# Side-chain swaps in a nanobody designed against SdhE

The target is the FAD assembly factor SdhE from Hyphomicrobiales.

Target sequence: MTSSQANLETARKRLTWRASHRGTRELDLVVGGFVRARATAMTVGEIAELEELLELPDDLLQAWLTKSAAVPPEQDSALLQDLLSYRP

Starting nanobody, numbered sequentially along the chain: EVQLVESGGGLVQPGGSLRLSCAASGRTFDIDFYGWFRQAPGKGRELVASIDASTDDTYYPDSVEGRFTISRDNAKRMVYLQMNSLRAEDTAVYYCAAVVIEDLVIIEEYWGQGTQVTVSS

This is the structural model for those sequences.
Amino acid sequence: MTSSQANLETARKRLTWRASHRGTRELDLVVGGFVRARATAMTVGEIAELEELLELPDDLLQAWLTKSAAVPPEQDSALLQDLLSYRP
Amino acid sequence: EVQLVESGGGLVQPGGSLRLSCAASGRTFDIDFYGWFRQAPGKGRELVASIDASTDDTYYPDSVEGRFTISRDNAKRMVYLQMNSLRAEDTAVYYCAAVVIEDLVIIEEYWGQGTQVTVSS
Repeated sequence: MTSSQANLETARKRLTWRASHRGTRELDLVVGGFVRARATAMTVGEIAELEELLELPDDLLQAWLTKSAAVPPEQDSALLQDLLSYRP
Repeated sequence: EVQLVESGGGLVQPGGSLRLSCAASGRTFDIDFYGWFRQAPGKGRELVASIDASTDDTYYPDSVEGRFTISRDNAKRMVYLQMNSLRAEDTAVYYCAAVVIEDLVIIEEYWGQGTQVTVSS
């Protein structure tokens, strides 16, 4: 296993752990489920993007999930839309 | 089964430092990550540091990057969290945790009882 492949596997496992411990039950189910369903197929860039999204406040992510706030165009991305549309 | 016992918490002034310790015992051979979480009153648990048990790769969220350092002494079965430049917002109960992940599923997750860290001016 190359160093890049080892780092990728570590990143996927870390993402799994981070995604499972969010500030709301809905985020636990959606974010945790999304990661479990998609992380094996995600590219290095997509993993990095998702890790950055998980640095955002949980109340913001929750507001986007429930559509009580709109995603600003500058923060919108295909990965974010996939996450927000995931049905666990 | 794995047991985790934290120590080293306490009261510290802003800008100060603390070192938390976590003694791991039991069947630790399959652990994928050790980590430190914290929980402030009324909030969920937040991961503040993790270390890959096989590669020693570390992760820190932006809120503590550059201030917190996780490390291990495998011979002593200890996990440490060095916390520097502490701020009032770091006040929380800190938990040592360990996880076994297989096929991107959490198989086992172990938690210590927590140690209180209070940062007050």

No experimental measurements are used here, and all structures and effects on binding are computational predictions.

## Around target Trp17 and His21

Step 1 puts serine in place of the binder's Thr55 and alanine in place of Glu109. Thr55 has no stable contact, while Glu109, in CDR3, hydrogen-bonds to target Trp17 and His21. The variant ranks lower than the starting design, which remains the template. Ala109 only grazes His21, and binder Phe37 and Tyr59 also lose contacts. The missing glutamate hydrogen bonds are the likeliest cause, although neither swap is tested alone.

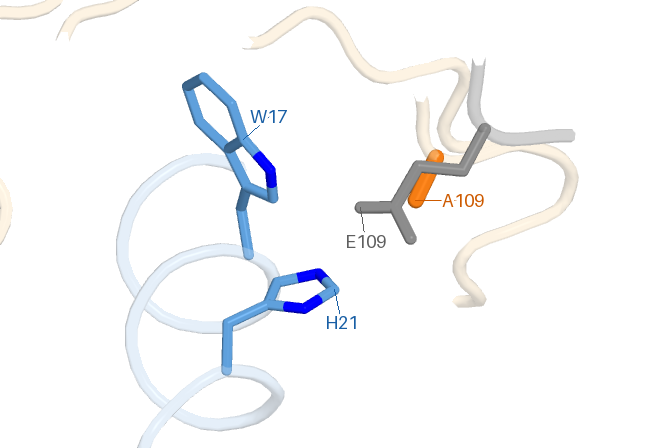
Alanine in place of Glu109 near Trp17 and His21, with the old side chain gray, the new one orange and target residues blue. Throughout, dashed lines are the polar contacts of just the one model drawn; the text goes by what most predictions agree on, which may be fewer bonds.

Step 2 pairs leucine in place of binder Phe33 with glutamine in place of Tyr59. Phe33 lies against target Thr10, Lys13, Arg14 and Trp17; Tyr59 rests on Arg14 and Arg18 and hydrogen-bonds to Arg18 and Glu55. The pair is predicted to be neutral and is not kept. Leu33 misses Thr10, and Gln59 retains Arg14 but trades its other partners for a hydrogen bond to target Glu51. New packing by binder Ser50 and Ile106 may offset the losses.

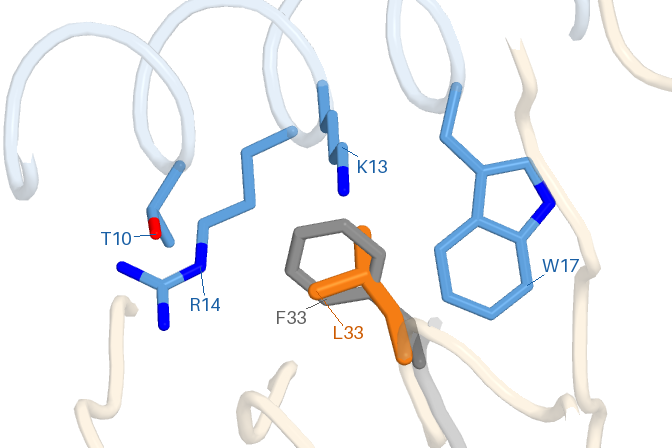
Leucine in place of Phe33, with target Thr10, Lys13, Arg14 and Trp17.

Step 3 introduces tyrosine in place of Ala97, a CDR3 residue that sits against target Trp17. This is predicted to be strongly deleterious, and the template stands. No reliable binding arrangement emerges, which suggests that space fitting a methyl group cannot hold an aromatic ring.

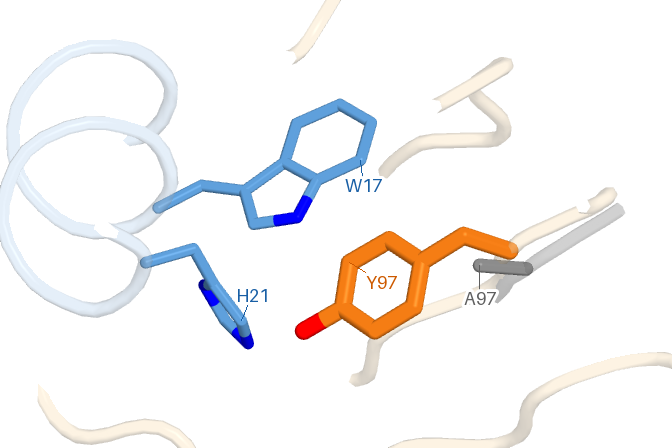
Tyrosine in place of Ala97, beside target Trp17 and His21.

Step 4 combines leucine in place of binder Gly35, which just brushes target Trp17, with histidine in place of Glu109, the hydrogen-bond partner of Trp17 and His21. The variant ranks far lower and is dropped. The complex cannot be modelled with confidence. Crowding at position 35, loss of the carboxylate, or both could be responsible.

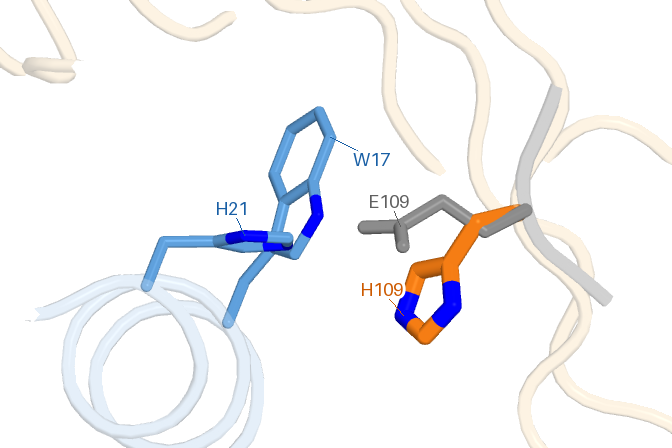
Histidine in place of Glu109 near target Trp17 and His21, with the variant laid onto the earlier design's pose.

## The loops along target residues 10 to 18

Step 5 places serine in place of binder Phe29, which has no lasting contact, and tryptophan in place of Tyr59, which packs against target Arg14 and Arg18 and hydrogen-bonds to Arg18 and Glu55. This design is predicted to bind better and becomes the template. Ser29 stays clear of the target. Trp59 covers both arginines without the hydrogen bonds, and binder Ile106 now meets target Trp17. A broad indole ring plausibly suits arginine side chains, though this step cannot divide the credit between the swaps.

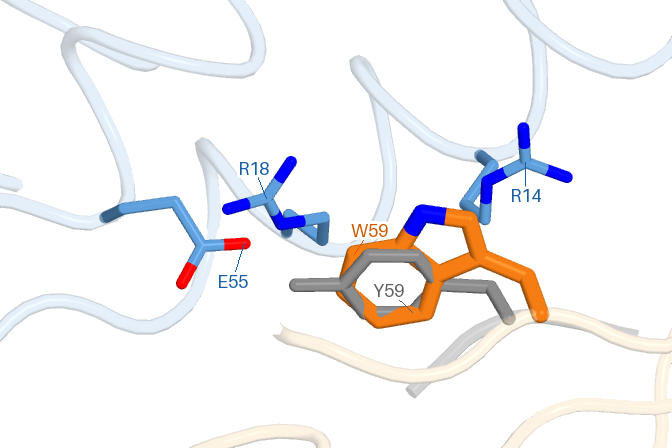
Tryptophan in place of Tyr59, with target Arg14, Arg18 and Glu55.

In step 6 the swaps are leucine in place of Val99 and tyrosine in place of Glu109, both in CDR3. The valine leans on target Trp17, and the glutamate hydrogen-bonds to Trp17 and His21. Together they are predicted to be strongly deleterious, so neither is kept. The binder's placement becomes uncertain. Extra bulk near Trp17 may contribute, but every variant so far that lacks Glu109 has ranked lower, each alongside another swap.

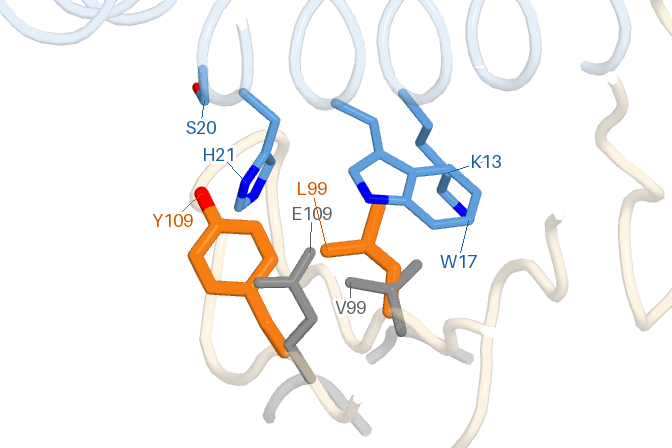
Leucine in place of Val99 and tyrosine in place of Glu109, near target Lys13, Trp17, Ser20 and His21.

Step 7 tests leucine in place of CDR3 Ala98, which has only marginal contact with target Trp17. The swap is predicted to be beneficial and joins the template. Leu98 is equally peripheral, but binder Asp32 now packs against target Lys13, and binder Leu47 against Arg14. The effect therefore seems indirect, perhaps through firmer support of the loop within the nanobody.

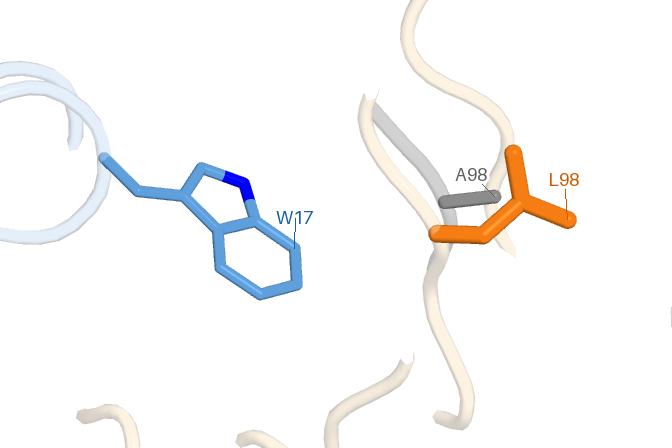
Leucine in place of Ala98, near target Trp17.

Step 8 changes CDR1, with tryptophan in place of Phe33 and arginine in place of Tyr34. Phe33 spans target Thr10, Lys13, Arg14 and Trp17, whereas Tyr34 scarcely reaches Trp17. The variant is predicted to bind much worse and is discarded. Both new residues keep their predecessors' partners, and only the packing of binder Asp32 on Lys13 disappears. The contacts do not account for so large a drop; added bulk or positive charge near a basic helix might.

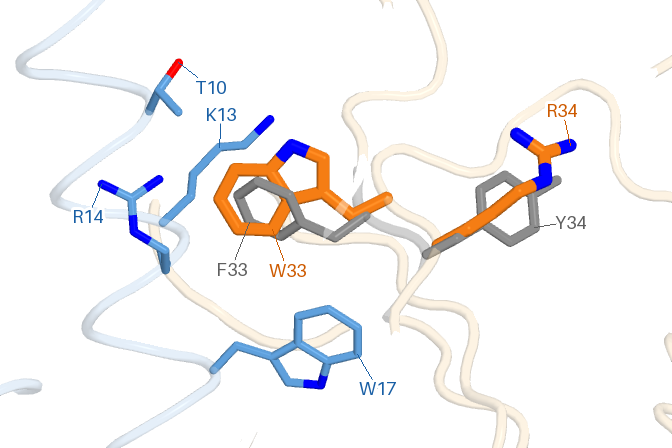
Tryptophan in place of Phe33 and arginine in place of Tyr34, with target Thr10, Lys13, Arg14 and Trp17.

Step 9 puts tyrosine in place of Trp59, the CDR2 residue lying over target Arg14 and Arg18. It ranks lower, and the template keeps tryptophan. Tyr59 touches both arginines and restores the hydrogen bonds to Arg18 and Glu55, but binder Leu47 loses target Arg14 and Trp17. With this position isolated, the larger ring appears to be worth more than those hydrogen bonds, possibly because exposed polar groups can bond to water instead.

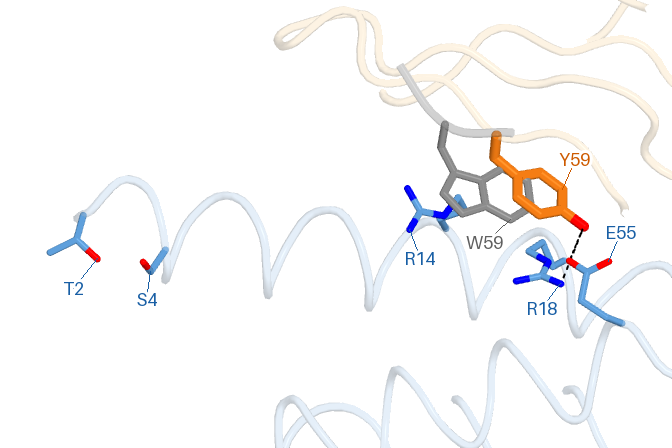
Tyrosine in place of Trp59, with target residues including Arg14, Arg18 and Glu55.

Step 10 brings glutamate in place of CDR1 Gly35, at the fringe of target Trp17. The variant ranks far lower and is not retained. As with the leucine-containing variant of step 4, no dependable complex is obtained. A similar result with charged and nonpolar side chains points to a lack of room, or to a backbone that needs glycine.

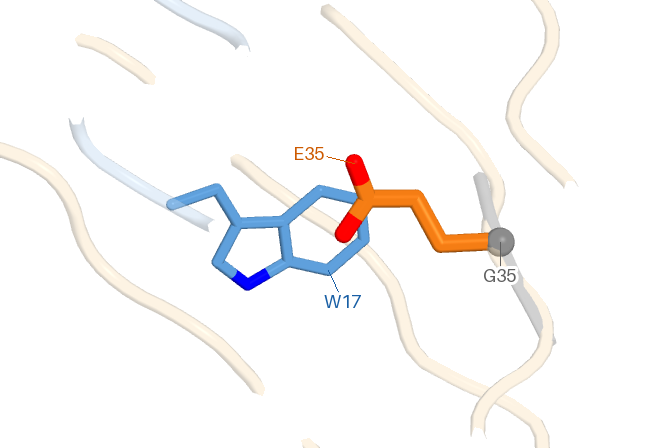
Glutamate in place of Gly35 near target Trp17, with the variant laid onto the earlier design's pose.

## CDR1 and CDR2 beside target Arg14 and Trp17

Step 11 uses phenylalanine in place of Ser50, a CDR2 residue in light contact with target Arg14 and Trp17. The ranking is essentially unchanged, and so is the template. Phe50 packs against Thr10, Arg14 and Trp17, but binder Asp32 loses its salt bridge and packing with target Lys13, and binder Phe33 leaves Arg14. The gains and losses appear to cancel.

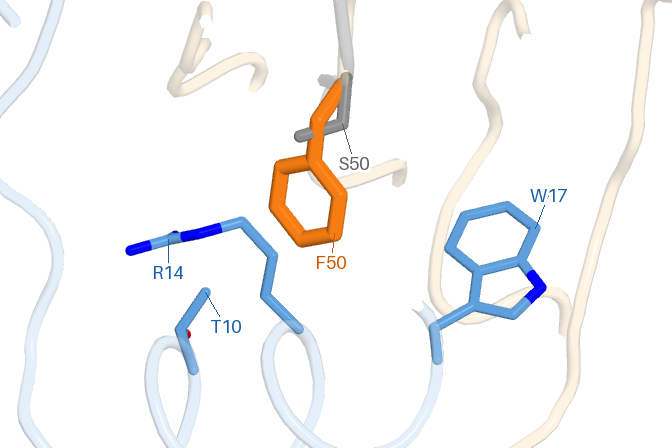
Phenylalanine in place of Ser50, with target Thr10, Arg14 and Trp17.

Step 12 sets alanine in place of binder Tyr34, which hardly touches target Trp17. The swap is predicted to be neutral and is not carried forward. Ala34 is just as marginal and other contacts persist, so the tyrosine ring seems dispensable.

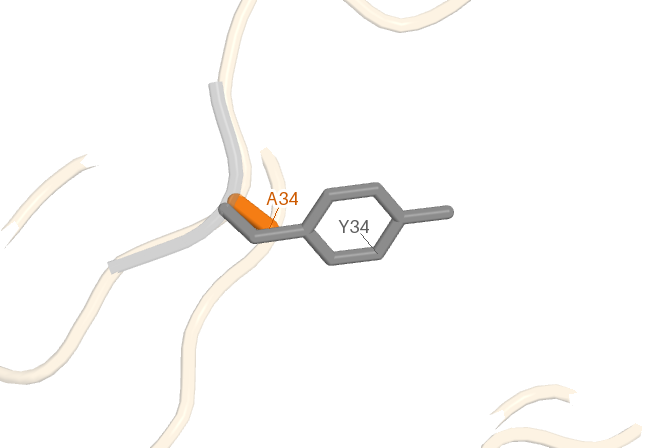
Alanine in place of Tyr34, with no target residue close enough to be drawn.

Step 13 alters CDR2 with arginine in place of Ser50 and valine in place of Asp57. Ser50 skims target Arg14 and Trp17, and Asp57 has no consistent partner. The pair is predicted to be strongly deleterious, leaving the template as it is. Arg50 packs against both residues but brings positive charge close to Arg14, while Val57 remains unengaged. Binder Trp59 gains target Glu55, but binder Leu47 loses Arg14, Trp17 and Arg18. Because bulky phenylalanine is tolerated at position 50, charge repulsion is a plausible cause, though removing the aspartate may also matter.

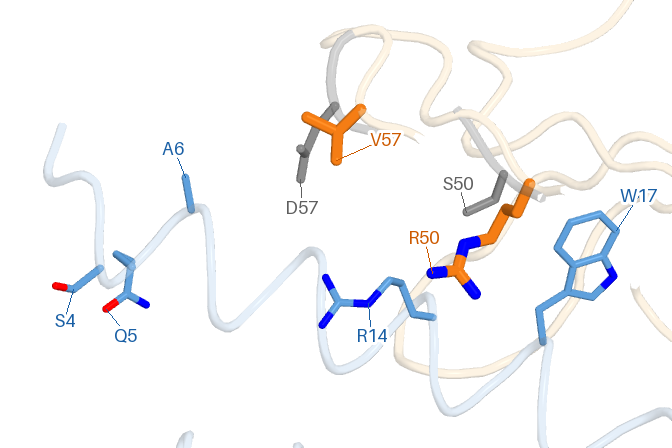
Arginine in place of Ser50 and valine in place of Asp57, with target residues including Arg14 and Trp17.

## CDR3 and the other loops across the helical face

Step 14 introduces lysine in place of Ile106, a CDR3 residue packed against target Trp17. The variant is predicted to bind much worse and is set aside. Lys106 finds no stable partner. Binder Leu104 and Ile107 pick up target Thr16, while binder Leu47 loses Arg14. A flexible, charged side chain is probably a poor substitute for nonpolar cover on the indole.

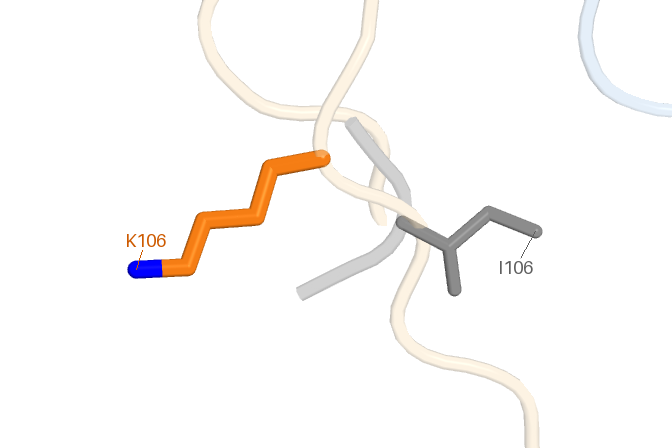
Lysine in place of Ile106, with the old binder laid onto the new pose and no target residue close enough to be drawn.

Step 15 tries alanine in place of the same Ile106, again starting from its contact with target Trp17. This ranks lower, though less severely than lysine, and isoleucine stays. Ala106 does not hold the contact, and binder Leu47 again loses target Arg14. The comparison suggests that lost packing carries a cost and that lysine adds a further penalty.

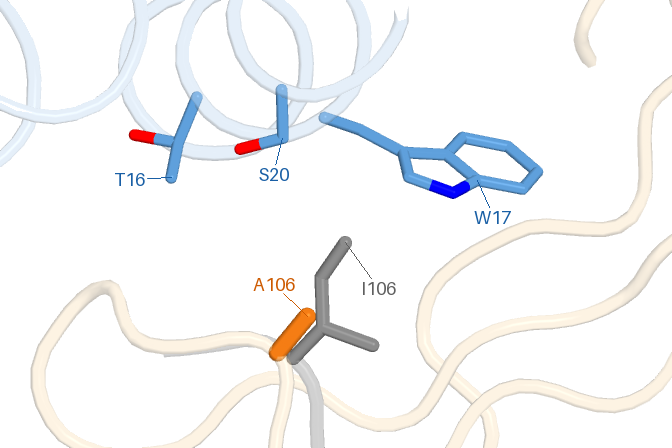
Alanine in place of Ile106, near target Thr16, Trp17 and Ser20.

Step 16 puts valine in place of binder Tyr34, on the margin of target Trp17. The design ranks higher and becomes the template. Val34 remains peripheral, but binder Arg45 forms a backbone-to-backbone hydrogen bond with target His21, and binder Asp52 packs against Thr10. Since alanine is neutral here, removing the ring is not enough; the branched valine may steady the strand that positions its neighbours.

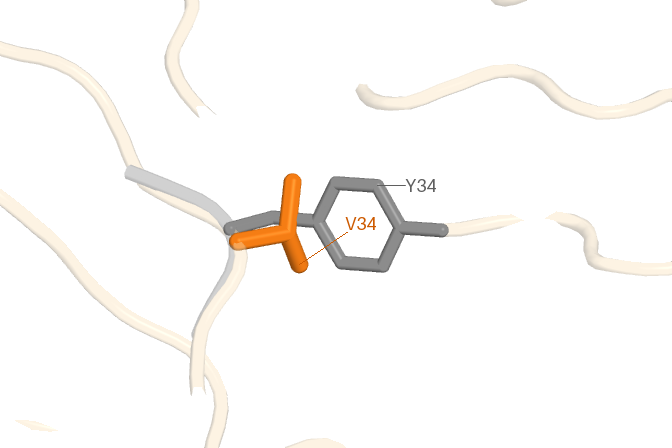
Valine in place of Tyr34, with no target residue close enough to be drawn.

Step 17 tests tyrosine in place of binder Trp59 on the Val34 template, where the indole still covers target Arg14 and Arg18. The swap is predicted to be strongly deleterious and is rejected. Tyr59 keeps both arginines and hydrogen-bonds to Arg18, yet binder Arg45 loses its bond to target His21 and binder Val105 loses Arg36. These distant changes suggest that tryptophan helps seat the whole nanobody.

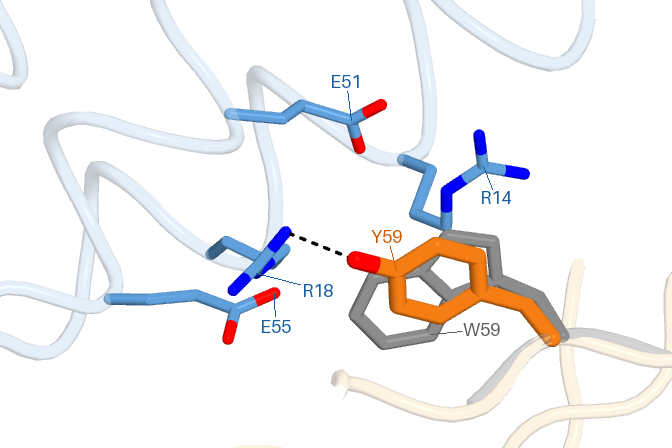
Tyrosine in place of Trp59, with target Arg14, Arg18, Glu51 and Glu55.

Step 18 has methionine in place of binder Ala97, which abuts target Trp17. The variant ranks far lower, so alanine is retained. Met97 reaches both Trp17 and His21, and binder Ser50 gains Trp17. However, the backbone bond of binder Arg45 moves from target His21 to Arg22, binder Asp32 stops packing on Lys13, and binder Ile101 leaves Thr16. As with tyrosine, the likely problem is excess volume, here shifting the target out of register.

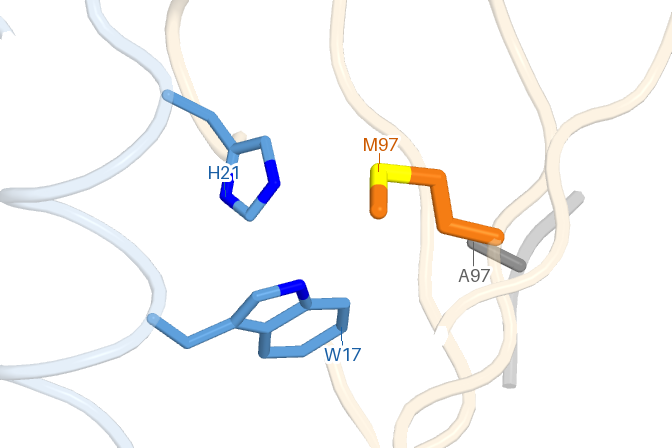
Methionine in place of Ala97, beside target Trp17 and His21.

Step 19 places isoleucine in place of CDR3 Leu104, which nestles against target Arg12, Lys13 and Ala39. It is predicted to bind worse and is not adopted. Ile104 contacts target Arg36 and Thr40 instead, and the binder loses the contacts of Arg45 with His21, Ile101 with Thr16 and Val105 with Arg36. The two side chains are the same size, so branching nearer the backbone probably spoils the fit.

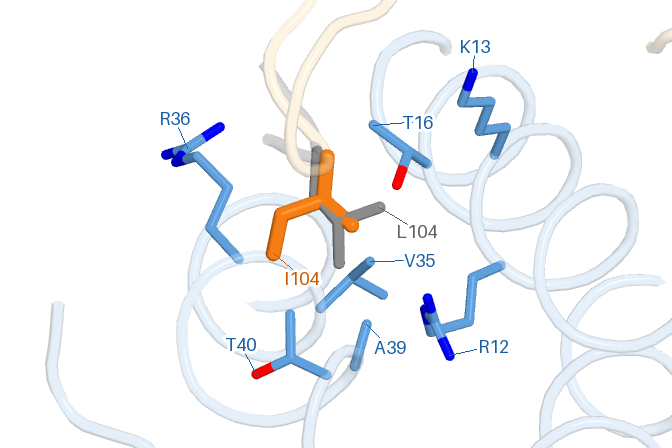
Isoleucine in place of Leu104, with target Arg12, Lys13, Thr16, Arg36, Ala39 and Thr40.

## The resulting interface

The best design is the template from step 16, carrying Ser29, Val34, Trp59 and Leu98. It ranks far higher than the starting nanobody, and its interface is predicted with confidence.

Final sequence: EVQLVESGGGLVQPGGSLRLSCAASGRTSDIDFVGWFRQAPGKGRELVASIDASTDDTWYPDSVEGRFTISRDNAKRMVYLQMNSLRAEDTAVYYCALVVIEDLVIIEEYWGQGTQVTVSS

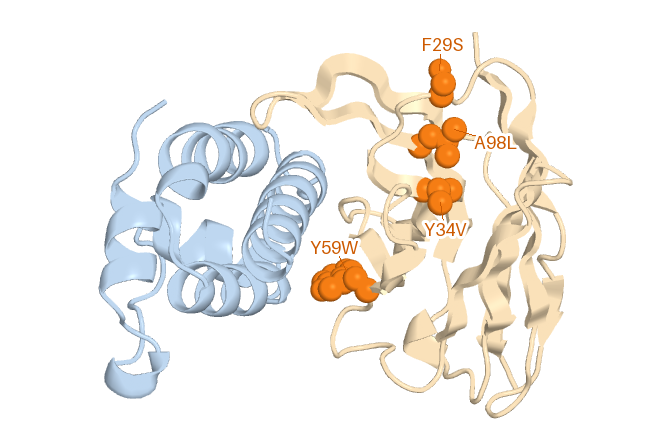
The final complex, with the target pale blue, the binder pale orange and side chains that differ from the start as orange spheres.

The predictions favor a close-fitting, mostly nonpolar surface around target Trp17, supplied by binder Phe33, Phe37, Leu47, Ala97, Val99 and Ile106. Position 97 does best small, position 35 as glycine, and position 106 with a sizeable hydrophobic side chain. Binder Glu109 appears worth keeping for its hydrogen bonds to target Trp17 and His21, although it is never swapped alone.

Over target Arg14 and Arg18, the predictions favor tryptophan at binder position 59, even at the expense of tyrosine's hydrogen bonds. At position 104, leucine fits target Arg12, Lys13 and Ala39 better than isoleucine. Binder Asp32 and Asp52, never varied, provide a salt bridge to target Lys13 and a hydrogen bond to Thr10. Val34 and Leu98 are predicted to help while scarcely touching the target, probably by supporting the residues that do.

The predictions disfavor added bulk at binder positions 35 and 97. They also argue against new positive charge facing this basic helix: every variant with an added lysine or arginine ranks far lower, though only Lys106 is tested alone. Extra contacts at one position are no assurance of better predicted binding when they displace contacts elsewhere.